Designing a minibinder against a DUF465 domain-containing protein

The target is a DUF465 domain-containing protein from Gammaproteobacteria.

Target sequence: MYGVRHALAAEFPHFRHAIHRLKHEDPEFARLLAEYDATDKRIYGLERRGLPLPHPQLAALKRRRVALKDRLYRRIDEALGARGP

Starting minibinder: MSREEKLRRVARFRRRLERIARRARRARRRGDREEAERILREARALYREMEEAHDAEEASGVYEDIKEKIDDLIIYAGLVIHRLMILRDQ

Folding the sequences together gives this model.
């Protein structure tokens, strides 16, 4: 997967192993992760083009990325938080 | 390192992580941000040690079950660390 694991792992550095596991075991997590990756990739492409500021489309995408990140975190926390060593 | 020695190391990782998790729960109940910082240093060190062991097992490919046991501990440690970072930064 292009950069999605890297980008999310940068936001949650200690969840690399959890992200890998849930991507393969939790279809909804995989779907959300794909949406996050697509949103992040689009933001990256727009920022590389140097769009004039302010740019409402870019701002909306960044808010969507934050929302998706929060949903991904909640799903990690819910899926793994009941587990103990 | 033999299979049995590797299993004993996993048990040592588990005990250290359990101790860290108990301290972390107490620190969270008390809102003790200074203790959270101390626990974070210990938890990050353990996390790194477990990652090294996991990566060695993955590279060898010999004991998949041991790799998975370490992976489970890493995943739990990551959650403990993240929750401590939230407490520290409040």
């Amino acid at each position: 997967m292009y950069g999605v694991r890297h980008a999310l792992a940068a936001e949650f550095p200690h969840f690399r192993h959890a992200i890998h596991r849930l991507k393969h075991e939790d279809p909804e997590f995989a779907r959300l992760l794909a949406e996050y990756d697509a949103t992040d990739k689009r933001i990256y492409g727009l920022e590389r083009r140097g769009l004039p500021l302010p740019h409402p489309q870019l701002a909306a995408l960044k808010r969507r990325r934050v929302a998706l990140k929060d949903r991904l975190y909640r799903r990690i926390d819910e899926a793994l938080g009941a587990r103990g060593p | 390192m033999s299979r049995e020695e590797k299993l004993r190391r996993v048990a040592r990782f588990r005990r250290r992580l359990e101790r860290i998790a108990r301290r972390a729960r107490r620190a969270r109940r008390r809102g003790d941000r200074e203790e959270a910082e101390r626990i974070l240093r210990e938890a990050r060190a353990l996390y790194r040690e477990m990652e090294e062991a996991h990566d060695a097992e993955e590279a060898s490919g010999v004991y998949e079950d041991i790799k998975e046991k370490i992976d489970d501990l890493i995943i739990y440690a990551g959650l403990v660390i993240h929750r401590l970072m939230i407490l520290r930064d409040q």

Every structure and binding outcome described here comes from computation, and none has been measured.

Computationally, the binder carrying I86V binds comparably to the starting design. Ile86, in the binder's third helix, only grazes target Tyr73, and the shorter valine has no lasting contact. Binder Tyr76 also loses touch with target Arg83. Neither contact seems to contribute much, and the starting design remains the best design so far.

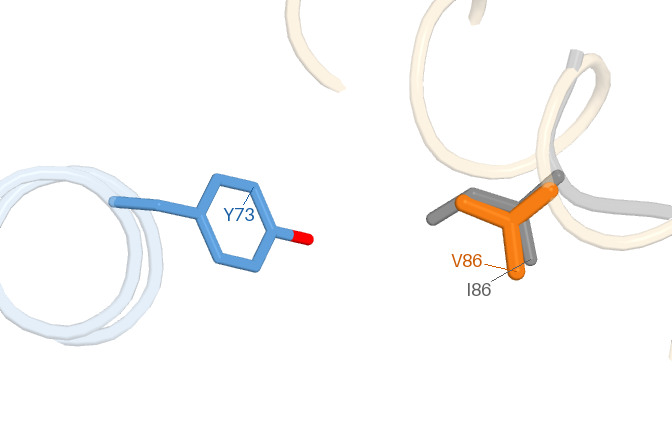
I86V beside target Tyr73, with the old side chain in gray, the new one in orange and the target in blue. Here and below, any dashes link polar atoms that lie close in one sampled model; the description keeps to bonds found in a majority of the models.

Adding I81N is predicted to make binding far weaker. Ile81, in the third helix, rests against His14 in a target loop. With asparagine, the complex cannot be modelled reliably, so there are no new contacts to read. A small polar amide is plausibly a poor substitute for a hydrocarbon surface against the histidine ring. Ile81 stays.

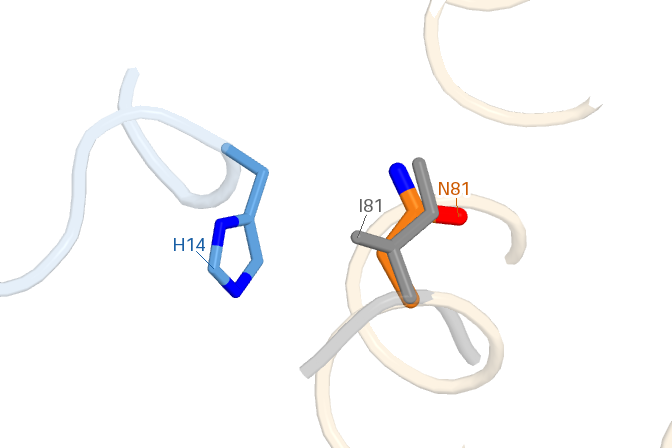
I81N and target His14.

The R14P variant probably binds less strongly, according to the prediction. Arg14, in the binder's first helix, brushes the target's terminal Pro85. The new proline does not, and binder Tyr76 loses its contact with target Arg83. Since proline lacks the backbone NH that helical hydrogen bonding needs, a disturbed helix may matter more than these light contacts. The mutant is set aside.

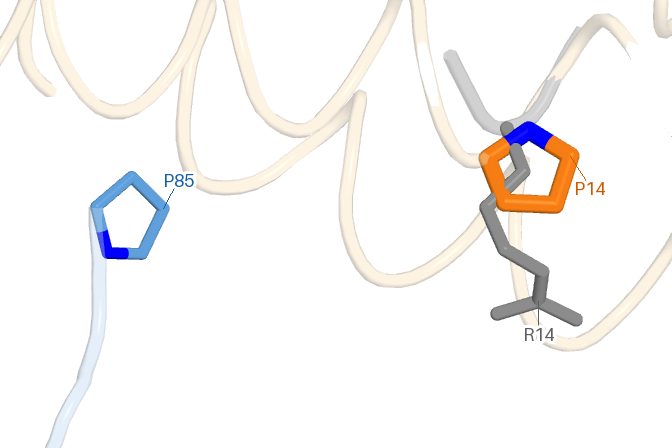
R14P and target Pro85.

The L17Q variant is expected to bind on par with the best design so far. Leu17, also in the first helix, lies against target Pro85. Glutamine gives up that contact, and binder Tyr76 parts from target Arg83 and Gly84. This edge of the interface apparently tolerates some loosening, but with nothing gained the leucine stays.

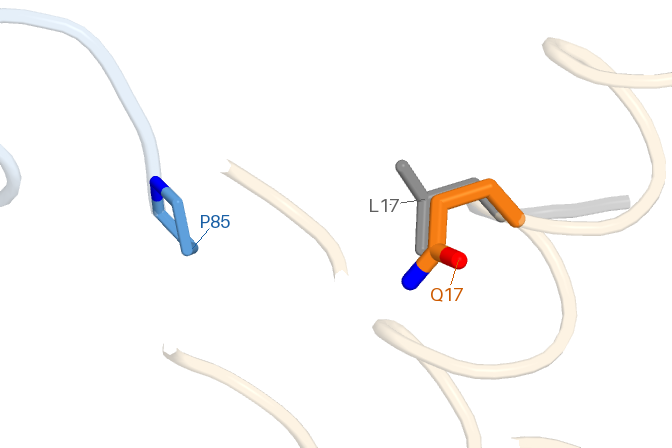
L17Q and target Pro85.

In the calculations, the binder carrying E51R binds far less well than the best design so far. Glu51, in the second helix, forms a salt bridge with target Arg16. The mutation puts a positive charge where it would face another, and no dependable binding arrangement emerges. Repulsion in place of attraction is the likely cause, and Glu51 is retained.

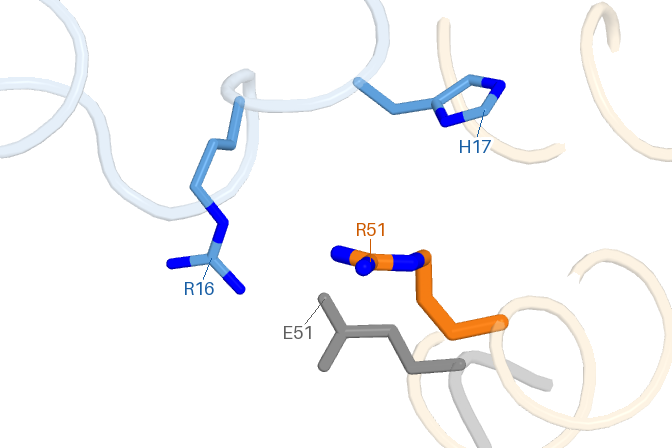
E51R with target Arg16 and His17.

Adding I74V should leave predicted binding about the same. Ile74, in the third helix, sits against target His17, and so does valine. Both are branched and nonpolar, and the extra carbon of isoleucine seems dispensable. The mutation is not carried forward.

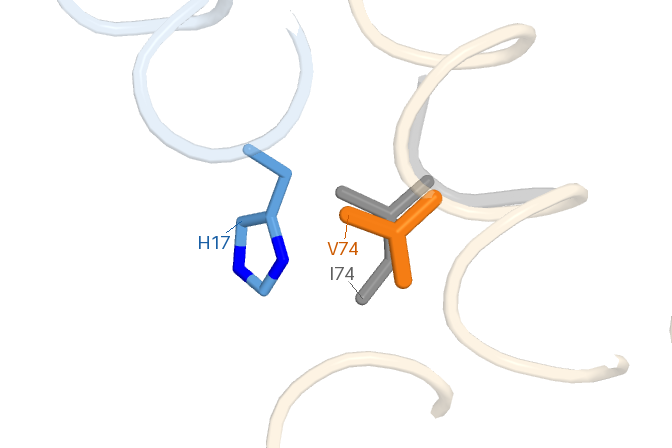
I74V and target His17.

The H82R variant is predicted to bind less strongly. His82, in the third helix, nestles among the aromatic rings of target Phe12, Phe15 and Tyr73. With arginine, the binder's placement becomes uncertain. A compact ring probably suits this cluster better than a long, charged side chain does, and His82 stays.

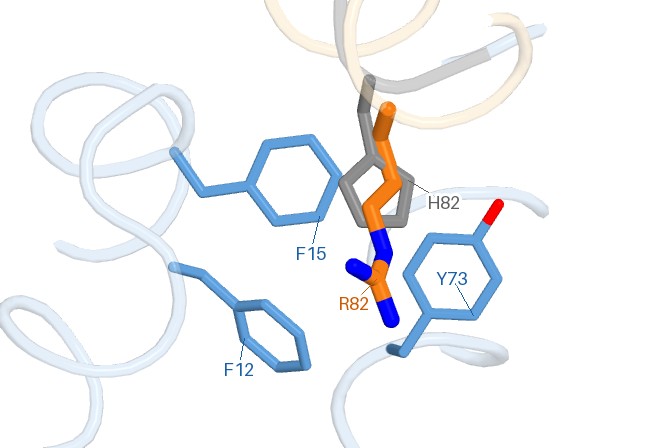
H82R with target Phe12, Phe15 and Tyr73.

The E51K variant is expected to show much weaker binding than the best design so far. Lysine, like arginine, removes the acidic partner of target Arg16, and again the complex cannot be placed with confidence. Two differently shaped basic residues give the same result, which points to charge as the cause. The starting design still stands.

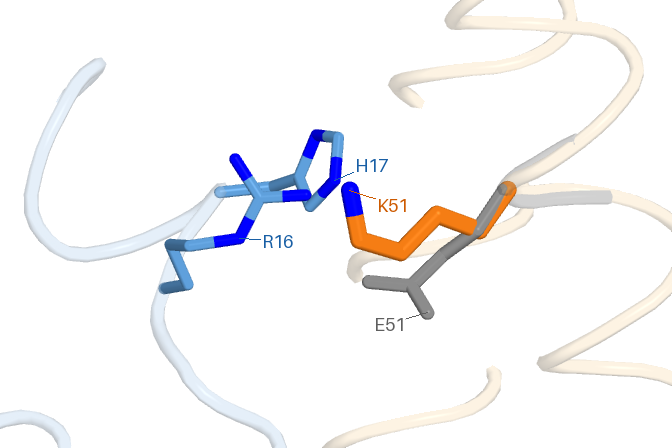
E51K, laid onto the earlier design's pose, with target Arg16 and His17.

Computationally, the binder carrying H54F compares favorably with the best design so far. His54, in the second helix, lies against target His17, and phenylalanine keeps the same partner. The likely difference is the quality of the contact: a slightly larger, nonpolar ring can cover the histidine without burying polar atoms of its own. This mutant becomes the best design so far.

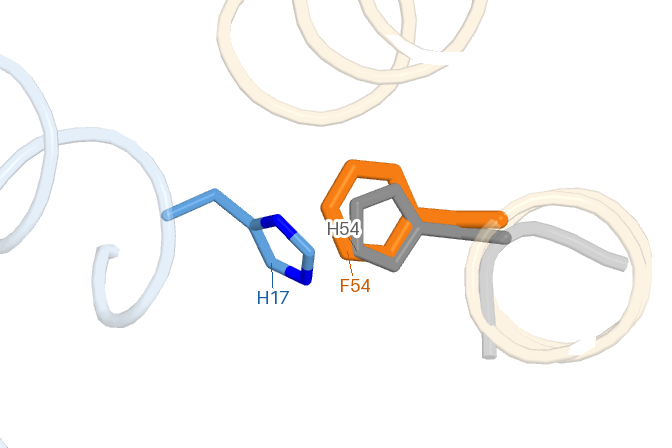
H54F and target His17.

Adding D71V should make binding tighter, by prediction. Asp71, in the third helix, makes a hydrogen bond to target His17 and a salt bridge with target Arg21, whereas valine only skims both. Elsewhere, binder Asp55 gains a salt bridge with target Arg16, and binder Ile86 settles against target Tyr73. Burying a carboxylate costs it its surrounding water, and the polar bonds of Asp71 may not have repaid that cost. D71V is carried forward with H54F.

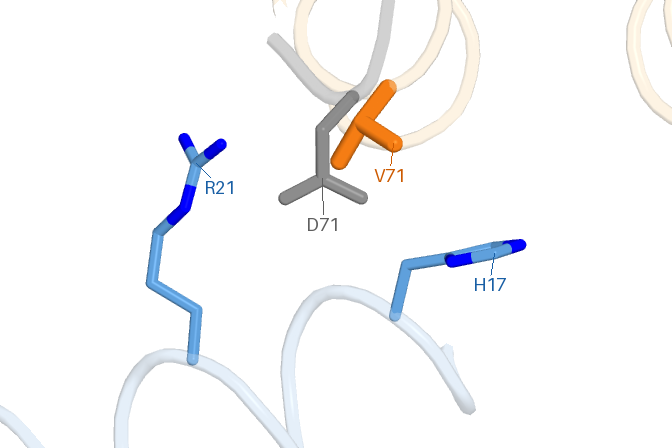
D71V with target His17 and Arg21.

The L17K variant probably binds less strongly in the model. Lysine gives up the leucine's contact with target Pro85, and the newly gained contacts of binder Asp55 and Ile86 disappear. Glutamine also lost Pro85 without a penalty, though in an earlier design, so that loss alone is an unlikely explanation. Added positive charge, facing an arginine-rich target, may be responsible. Leu17 stays.

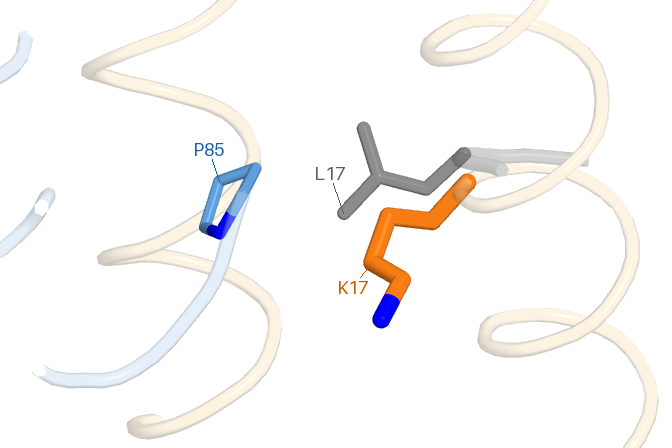
L17K and target Pro85.

The I75M variant is expected to show stronger binding than the best design so far. Ile75, in the third helix, fits among target His17, Ala18, Arg21 and Leu80, and methionine touches the same residues. Binder Leu79 gains a contact with target Asp77, while binder Tyr47 loses its hydrogen bond to the backbone of target His14 and binder Asp55 its bridge to target Arg16. A longer, flexible side chain without a branch near the backbone may fit this hollow more comfortably. The best design so far is now H54F+D71V+I75M.

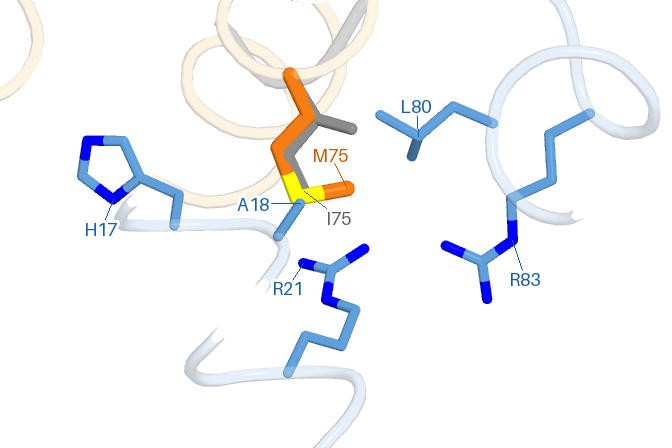
I75M with target His17, Ala18, Arg21, Leu80 and Arg83.

As modelled, the binder carrying E35A binds comparably to the best design so far. Position 35 is in the second helix, away from the interface, and neither side chain engages the target. The hydrogen bond from binder Tyr47 to the backbone of target His14 returns without evident benefit. The mutation is not adopted.

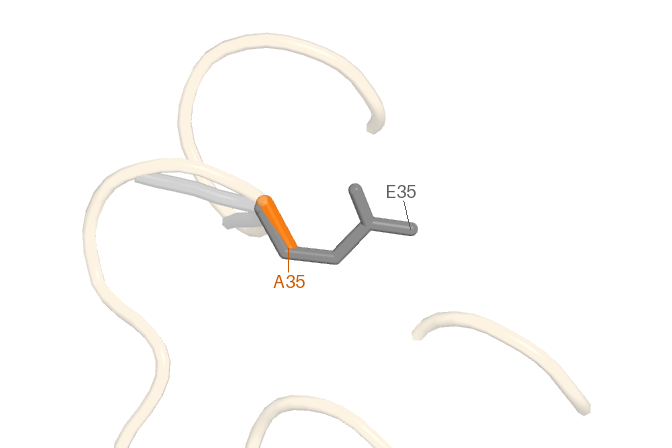
E35A, with no target residue close enough to be drawn.

Adding E68M is predicted to weaken binding greatly. In the best design so far, Glu68 of the third helix forms a salt bridge with target Arg21. Methionine makes only glancing contact with that arginine, and binder Glu51 loses a hydrogen bond to target His17. Removing negative charge beside a basic part of the target may be the problem. Glu68 is retained.

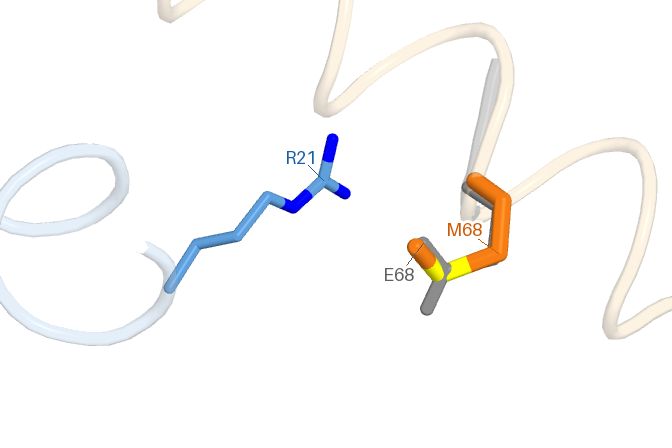
E68M and target Arg21.

The I81H variant is predicted to bind far less strongly. Histidine still lies against target His14, as isoleucine does, so the contacts alone do not explain the drop. Together with I81N, the result suggests that this position needs a nonpolar, aliphatic side chain, and that merely reaching His14 is not enough. Ile81 stays.

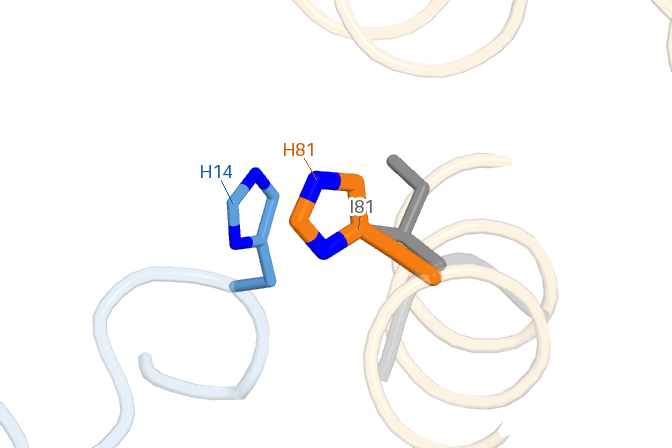
I81H and target His14.

The M75E variant is expected to bind on par with the best design so far. Glutamate keeps the methionine's contacts with target His17, Ala18 and Leu80 and forms salt bridges with target Arg21 and Arg83. However, binder Glu68 and Asp72 both lose their bridges to Arg21, with Asp72 now touching target Arg83 and making a backbone hydrogen bond with it. The hydrogen bond of binder Tyr47 also returns. The new bridges seem largely to replace old ones, and glutamate, being unbranched near the backbone, may fit much as methionine does. Met75 is kept.

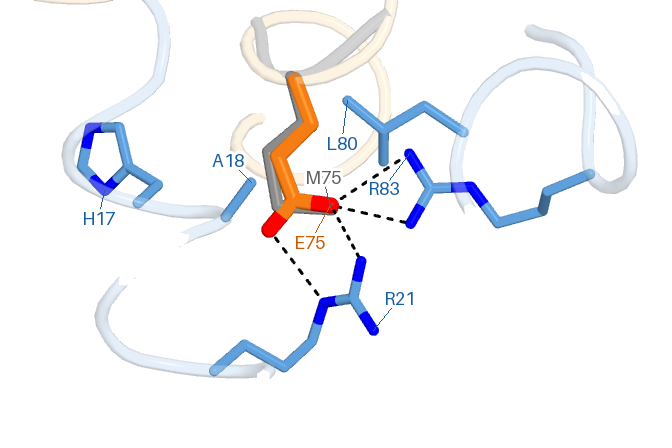
M75E with target His17, Ala18, Arg21, Leu80 and Arg83.

Computationally, the binder carrying E18R binds about as well as the best design so far. Glu18, in the first helix, now only grazes target Pro85. Arginine lies more fully against it, and the hydrogen bond of binder Tyr47 reappears. This peripheral position seems to accept either charge, and the mutation is not taken up.

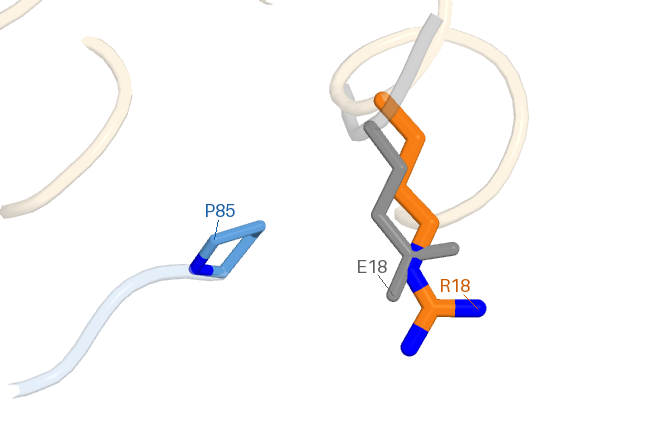
E18R and target Pro85.

Adding Y76H should make binding weaker, the prediction indicates. Tyr76, in the third helix, covers target Gly84 and Pro85. Histidine keeps both, also reaches target Leu80 and Arg83, and makes a hydrogen bond to the backbone of Gly84. The extra contacts do not account for the decline, but the broader tyrosine ring may be the better surface for glycine and proline. Tyr76 stays.

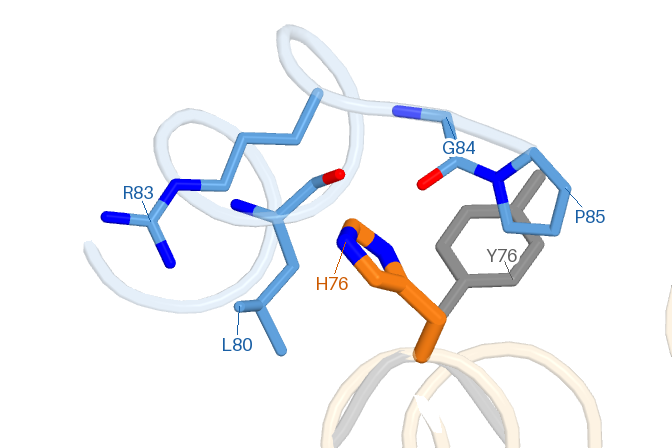
Y76H with target Leu80, Arg83, Gly84 and Pro85.

The E68D variant probably binds as strongly as the best design so far, going by the model. The shorter aspartate loses the salt bridge with target Arg21 and has no lasting target contact, while binder Tyr47 regains its hydrogen bond. The bridge itself therefore looks dispensable. The contrast with E68M suggests that what matters is keeping an acidic residue in this region. Glu68 remains.

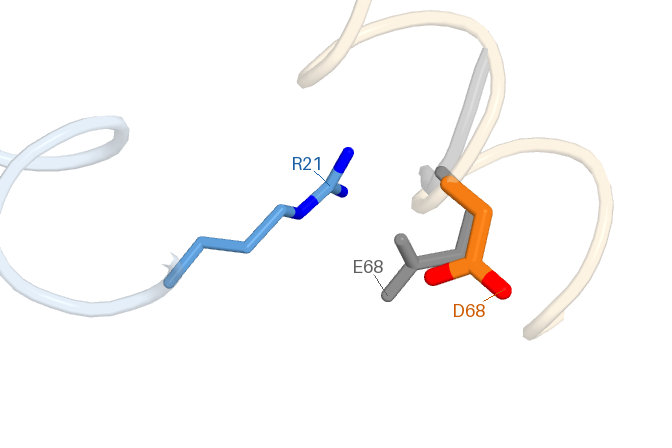
E68D and target Arg21.

The best design overall is H54F+D71V+I75M. It is predicted to bind far better than the starting design, and its interface is modelled with confidence.

Final minibinder: MSREEKLRRVARFRRRLERIARRARRARRRGDREEAERILREARALYREMEEAFDAEEASGVYEDIKEKIVDLIMYAGLVIHRLMILRDQ

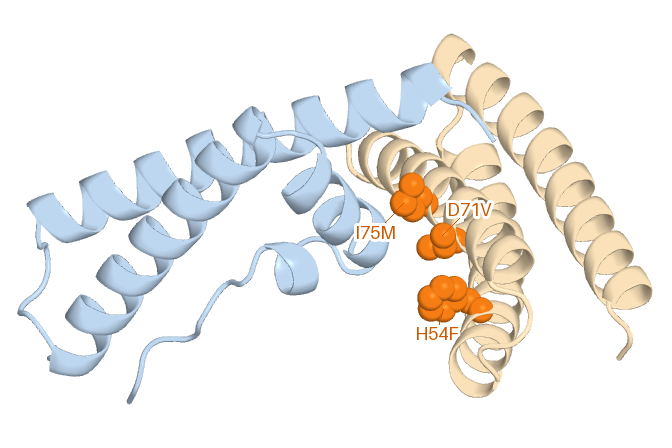
The whole final complex, with the target in pale blue, the binder in pale orange and the side chains that differ from the start as orange spheres.

For this target, the predictions favor nonpolar cover around His17, supplied by the binder's second and third helices. That means phenylalanine at binder position 54, valine in preference to aspartate at 71, and isoleucine or valine at 74. Position 75, between target His17, Ala18, Arg21 and Leu80, does best with a long, flexible side chain, either methionine or glutamate. Further along the interface, the predictions favor isoleucine at 81 against target His14, histidine at 82 among target Phe12, Phe15 and Tyr73, and tyrosine at 76 over target Gly84 and Pro85.

They also favor acidic residues beside this core: glutamate at binder position 51, facing target Arg16, and glutamate or aspartate at 68, near target Arg21. The final model includes salt bridges from binder Asp72 to target Arg21 and from binder Arg83 to target Asp77, along with packing by binder Tyr47 and Leu79, but none of these binder positions was mutated, so their importance is untested.

The changes to avoid, on these predictions, are above all a basic residue at binder position 51, a polar one at 81 and methionine at 68. Smaller penalties come with proline at 14, lysine at 17, histidine at 76 and arginine at 82. An added hydrogen bond or salt bridge does not by itself improve predicted binding, and the gains here all come from well-placed nonpolar side chains around target His17.